The binder covers a patch of β-strands and adjoining loops on a DUF3224 domain-containing protein from Kutzneria, a surface that mixes aromatic, aliphatic and charged side chains.

Target sequence: MSTFRYTRWDEKTVAEAEGGPKVAHADVDFVYEGPLTGESRAQLLLHYRPDGTGTFVGYELLTGSFDGEPGSFVLAHNGTFDADGIESTFEIRSGTEVRGAGGYKSGPSQEVPYTITSR

Starting 70-residue minibinder: DVEALFAALDAFDEDGENVPEIFLFNYRNYKRRYRRLEEEGDSEDAEEEREKIEEALRYLLELFEFLRNQ

The predicted pose of the binder on its target:
């Protein structure tokens, strides 16, 4: 029930070292259902290790609602990826306030379950 | 079948510019694991693991096809 879907993923290399780490930028669109609803766009910076695993950070701007309250929300992400998939935790912000937190851990899928971990 | 999944996913891997590298890495790993299990023979555990990988590959193909068409 609590899910999001990727609806666009544009990724490009920003910097790389031969045989070494790579930094990439991903511009990603999402659609949320559940405690979060609406459409969002995120800017993620990805650190790829030479073995293809890595980490990412970024900000996502969601236009919709959180727990039924309409508005614009920023999700501040801190995550990892590996051979099995992607994991993230995020803080949910509105204005100058932190409104909650959540996360997800999933293999590659167009539709991803997420949880709200505090409110 | 699985060989059809590999052929379709390999086409996306060859044209990686339009597919997230994160998910291409997942594909390559799943394919490698599947091929290794094939070489190990047909134990009940190996067949079960191959079936799980095949399901993951179907989800991955669906994701790539959706993203490509955006």

All structures and binding effects here are computed predictions, and none is measured in a laboratory. Each mutant is built from and compared with the baseline, the best design so far. Substitutions are always in the binder.

What does F23T do in the binder's second helix?

Prediction: F23T is predicted to bind worse. F23 rests against target Y6, W9, I86 and P108, whereas the mutant cannot be placed reliably. A small, β-branched threonine may suit this helical site poorly, but there are no new contacts to confirm that. The starting design remains the baseline.

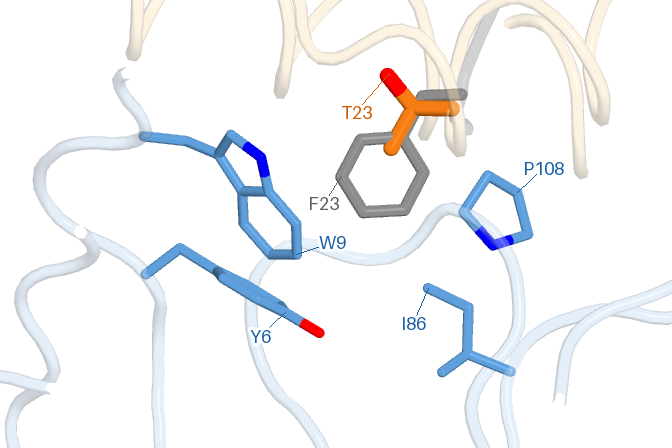
F23T is shown with the old side chain in gray, the new one in orange, and target Y6, W9, I86 and P108 in blue. The close-ups each come from a single predicted structure, whose polar contacts are dashed; the text goes by what most predictions agree on, which may be fewer bonds.

How does N18G+I22P+Y59D fare?

Prediction: This mutant is predicted to bind far better and becomes the baseline. Near the start of helix 2, P22 keeps isoleucine's contacts with target Y48, F81 and I86, but loses W9 and a backbone hydrogen bond to Y48. Binder E21 gains a backbone hydrogen bond to target E11, while G18 and D59 only graze the target. Proline may steady the helix start, although no substitution can be credited alone.

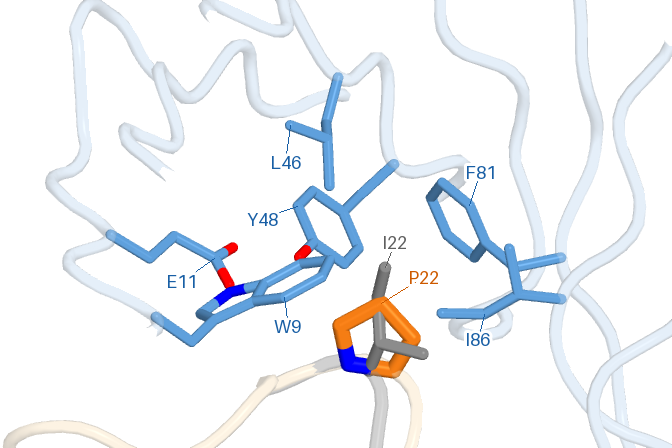
I22P is shown among target W9, E11, L46, Y48, F81 and I86.

What happens when E21D shortens an acidic side chain?

Prediction: E21D comes out far behind in the prediction. Like glutamate, aspartate forms a salt bridge with target K22, touches Y48 and makes a backbone hydrogen bond to E11. It also presses against E11, which might sharpen the repulsion between acids, but such similar contacts hardly explain so large a loss.

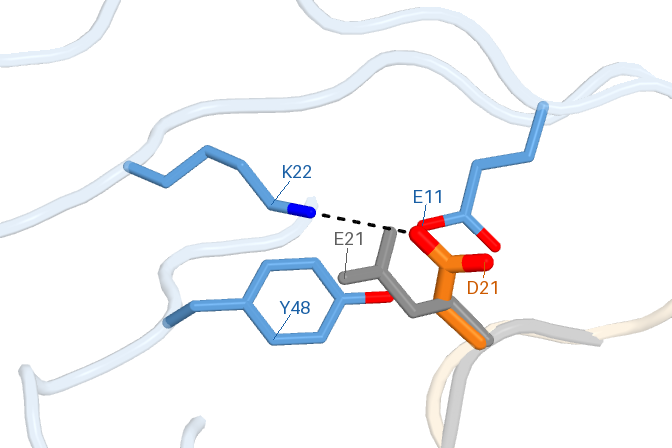
E21D is shown beside target E11, K22 and Y48.

What is the effect of L67F in helix 3?

Prediction: L67F is predicted to bind much more weakly. Leucine lies against target Y6, T7 and R8, and phenylalanine trades T7 for W9. The backbone hydrogen bond from binder E21 to target E11 disappears, as does binder L63's contact with target Y6, suggesting that the larger ring shifts the fit.

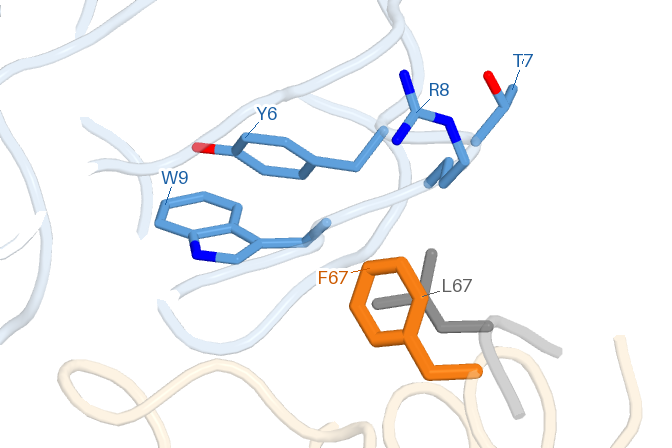
L67F is shown along target Y6, T7, R8 and W9.

How does F23M+F66Y+L67T compare with the baseline?

Prediction: It is predicted to bind far worse. In the baseline, F23 meets target Y6, I86, G107 and P108, while F66 and L67 together cover target Y6, T7, R8 and Q110. No dependable complex emerges for the mutant. Lost hydrophobic packing is plausible, but the blame cannot be apportioned.

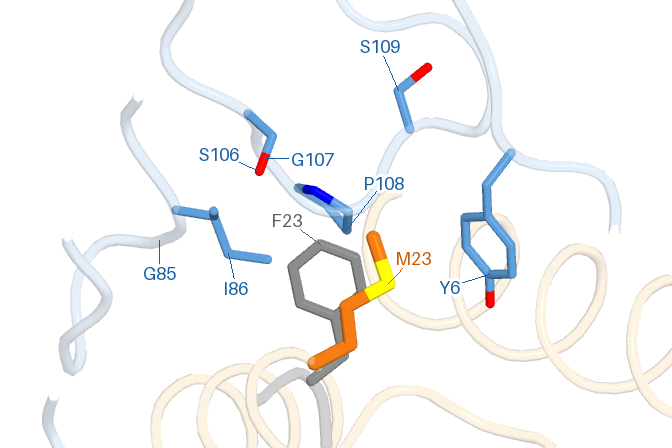
F23M is shown with nearby target residues, including Y6, I86, G107 and P108.

What follows from P20W+F25H+N26K?

Prediction: The combination is predicted to be very damaging. Beforehand, loop residue P20 touches target W9, F25 spans target D51, G52, T53, D82 and A83, and N26 hydrogen-bonds to the backbone of those last two. The mutant's placement is uncertain, so the effects of added bulk, polarity and charge cannot be separated.

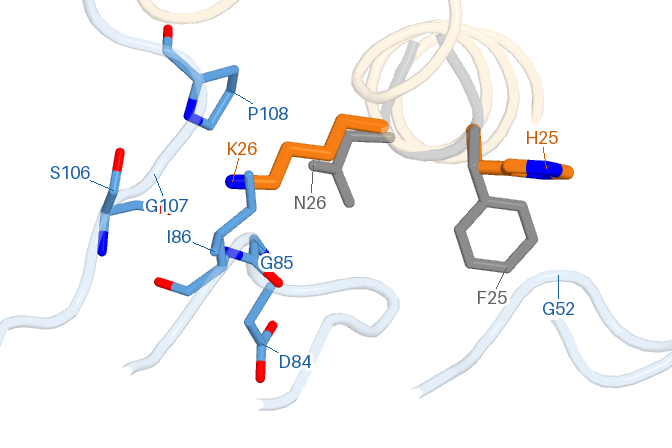
F25H and N26K are overlaid on the earlier design's pose, near target G52, D84, G85, I86 and P108.

Does V19L, in the loop before helix 2, make a difference?

Prediction: V19L is predicted to be tolerated, with essentially no change. Either side chain only brushes target W9 and E11, so the extra carbon probably has little to bury against. The baseline keeps V19.

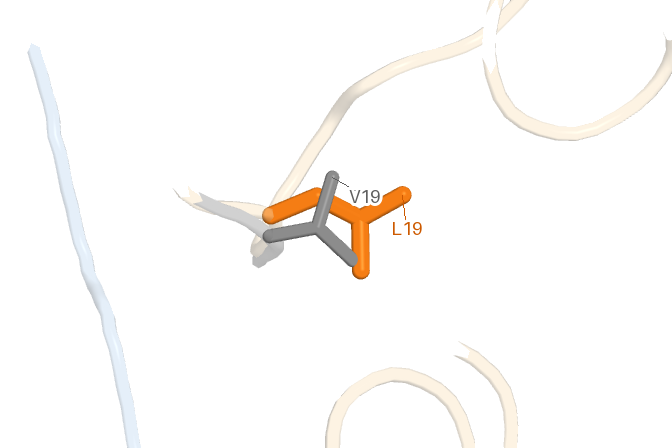
V19L is shown with no target residue close enough to be drawn.

Where does E21Y+L60A+L63S leave the design?

Prediction: It comes out far behind in the prediction. The substitutions remove the acid that pairs with target K22, shrink the leucine on target P108, and put serine in place of the leucine on target Y6 and Q110. Stripping nonpolar surface from helix 3 may matter, but no trustworthy bound arrangement is available to check.

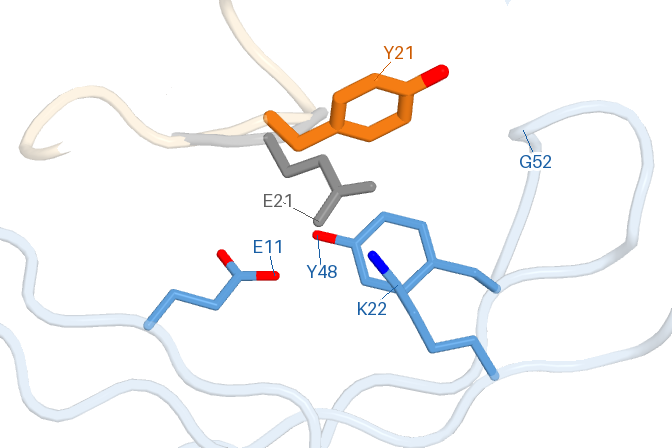
E21Y is shown near target E11, K22, Y48 and G52.

What comes of exchanging an amide for a thioether with N26M?

Prediction: N26M is predicted to bind more tightly and joins the baseline. Asparagine's hydrogen bonds to the target backbone at D82 and A83 give way to methionine packing against D84, G85, G107 and P108. Glycines leave the backbone accessible, and a flexible, nonpolar side chain may fit that surface well enough to outweigh the lost bonds.

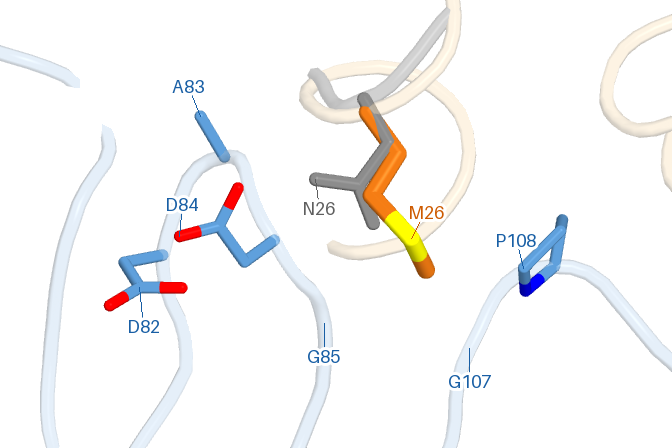
N26M is shown with target D82, A83, D84, G85, G107 and P108.

How does the isomeric swap L60I turn out?

Prediction: L60I is predicted to bind worse. Both helix 3 side chains touch target P108, so the direct contact does not explain the result. Binder F23 loses target W9 and binder M26 loses target G107, hinting that β-branching disturbs the neighbouring packing. L60 stays.

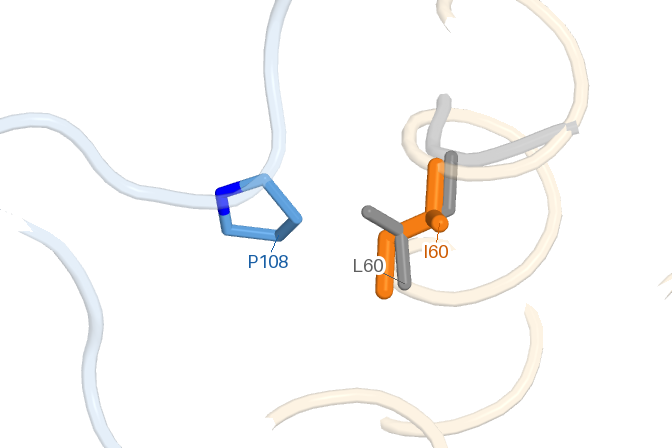
L60I is shown next to target P108.

What does G18Y+P20T+P22V do around the start of helix 2?

Prediction: This mutant is predicted to bind much more weakly. Y18 finds no lasting partner, T20 still touches target W9, and V22 retains target W9, F81 and I86 while exchanging packing on Y48 for a backbone hydrogen bond. With so much preserved, the cost may lie in losing the backbone shape that glycine and the prolines favor.

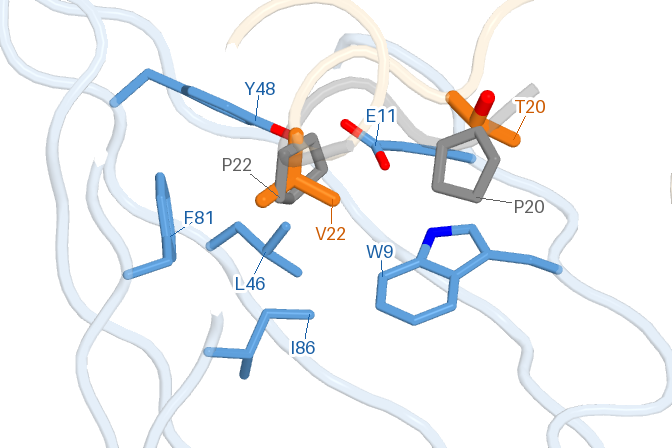
P22V and P20T are shown with target W9, E11, L46, Y48, F81 and I86.

What happens with F23S?

Prediction: F23S comes out about level in the prediction and is not carried forward. Phenylalanine touches target Y6, W9 and I86, whereas serine makes no persistent contact. Elsewhere, binder E21 regains its backbone hydrogen bond to target E11 and binder L67 reaches target Y6, perhaps compensating. The ring appears dispensable in this baseline, which differs from the one used for F23T.

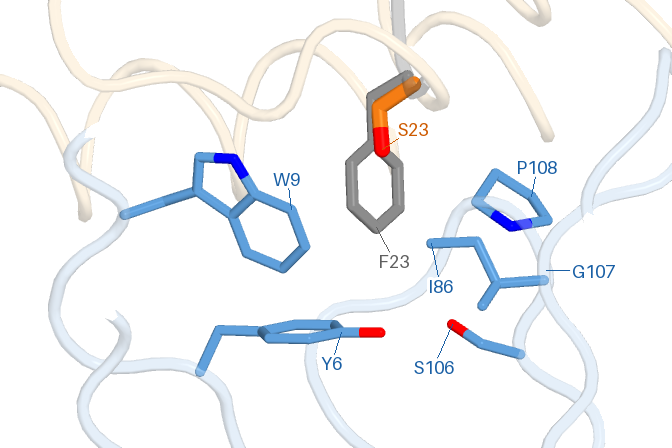
F23S is shown amid target Y6, W9, I86, S106, G107 and P108.

How does E14A+E21R+L63F perform?

Prediction: It is predicted to be advantageous and becomes the baseline. R21 keeps glutamate's packing against target E11 and Y48, adding a backbone hydrogen bond to E11 and a hydrogen bond to T13. Its positive charge may suit E11, despite target K22 nearby. F63 retains leucine's contact with target Q110 and adds Y6. Position 14 in helix 1 stays off the interface, so the other two substitutions are likelier contributors, though neither is isolated.

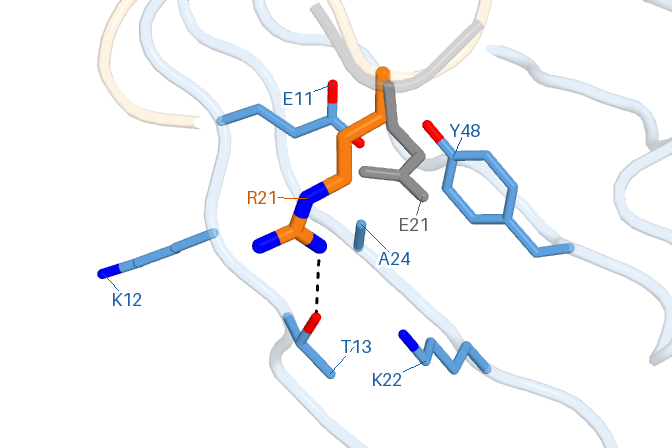
E21R is shown beside target E11, K12, T13, K22, A24 and Y48.

What results from F23H?

Prediction: F23H is predicted to bind better and is carried forward. Histidine preserves the packing against target Y6 and I86, gives up P108, and hydrogen-bonds to target S106 and the backbone of G107. Binder L60 also gains a backbone hydrogen bond with target P108. A polar ring seems to satisfy both the hydrophobic side of this site and its polar rim.

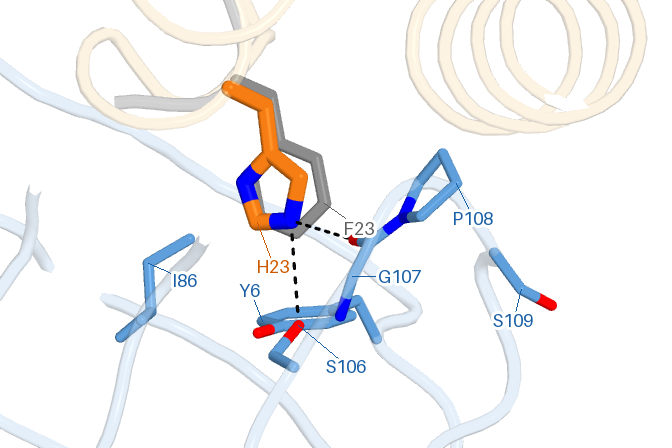
F23H is shown with target Y6, I86, S106, G107, P108 and S109.

How does the interface respond to F25L?

Prediction: F25L is predicted to bind about equally well, and the baseline keeps F25. Leucine loses target D51 but still covers G52, T53, D82 and A83, while binder N29 gains a hydrogen bond to the target backbone at A83. Nonpolar bulk apparently serves here without aromaticity.

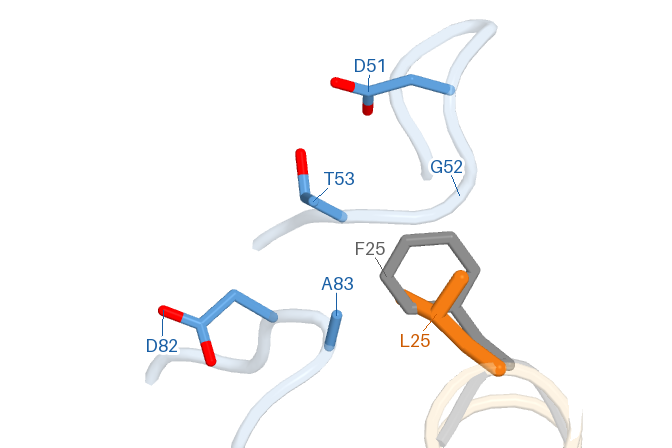
F25L is shown against target D51, G52, T53, D82 and A83.

What is the outcome of F25A+A56T+F63H?

Prediction: It is predicted to bind far worse and is set aside. A25 no longer reaches the patch that phenylalanine covers. T56 still touches target P108, and H63 keeps target Y6, S109 and Q110 while adding a hydrogen bond to the P108 backbone. Binder R21 loses its salt bridge with target E11. The vacated patch is a plausible cause, although F25A is not tested alone.

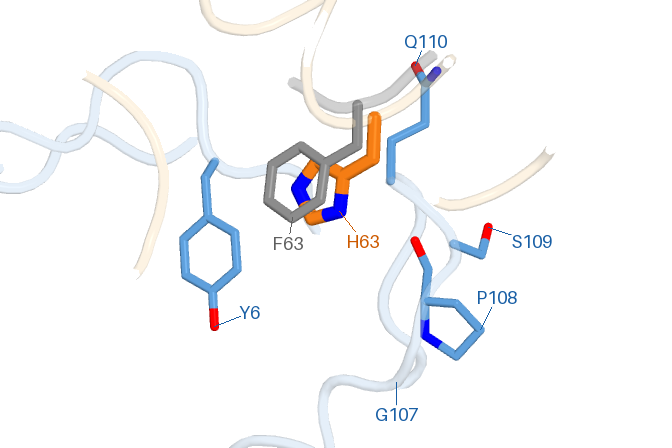
F63H is shown near target Y6, G107, P108, S109 and Q110.

The best design overall carries E14A+N18G+E21R+I22P+F23H+N26M+Y59D+L63F. It has a confidently modelled interface and is predicted to bind far better than the start.

Final sequence: DVEALFAALDAFDADGEGVPRPHLFMYRNYKRRYRRLEEEGDSEDAEEEREKIEEALRDLLEFFEFLRNQ

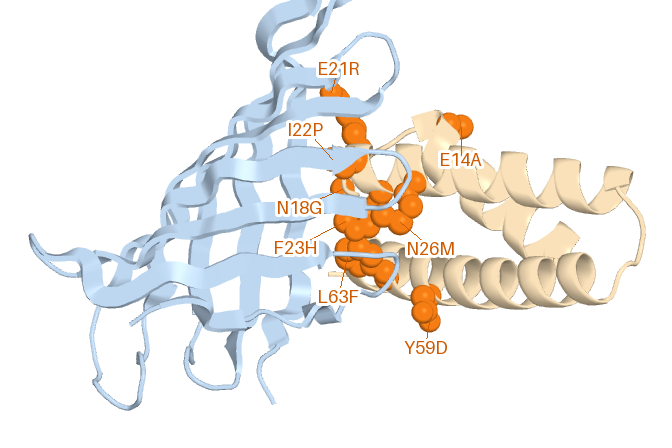
The whole final complex is shown with the target in pale blue, the binder in pale orange, and side chains that differ from the start as orange spheres.

Against this target, the predictions favor an interface carried by binder positions 20 to 26 and one face of helix 3. The clearest preferences, each from a single substitution, are a flexible nonpolar side chain at 26, against target G85, G107 and P108, and a hydrogen-bonding ring at 23, between target Y6, I86 and S106. Position 25 appears to need hydrophobic bulk, with phenylalanine or leucine serving. Combined substitutions support arginine at 21 beside target E11 and T13, proline at 22 on target Y48, F81 and I86, and phenylalanine at 63 against target Y6.

The predictions also favor keeping leucine at 60 and 67, and avoiding isoleucine at 60, phenylalanine at 67, aspartate at 21 and threonine at 23. With less certainty about individual residues, they disfavor replacing binder G18, P20 and P22 together, or making the nonpolar face at 60, 63, 66 and 67 smaller or more polar.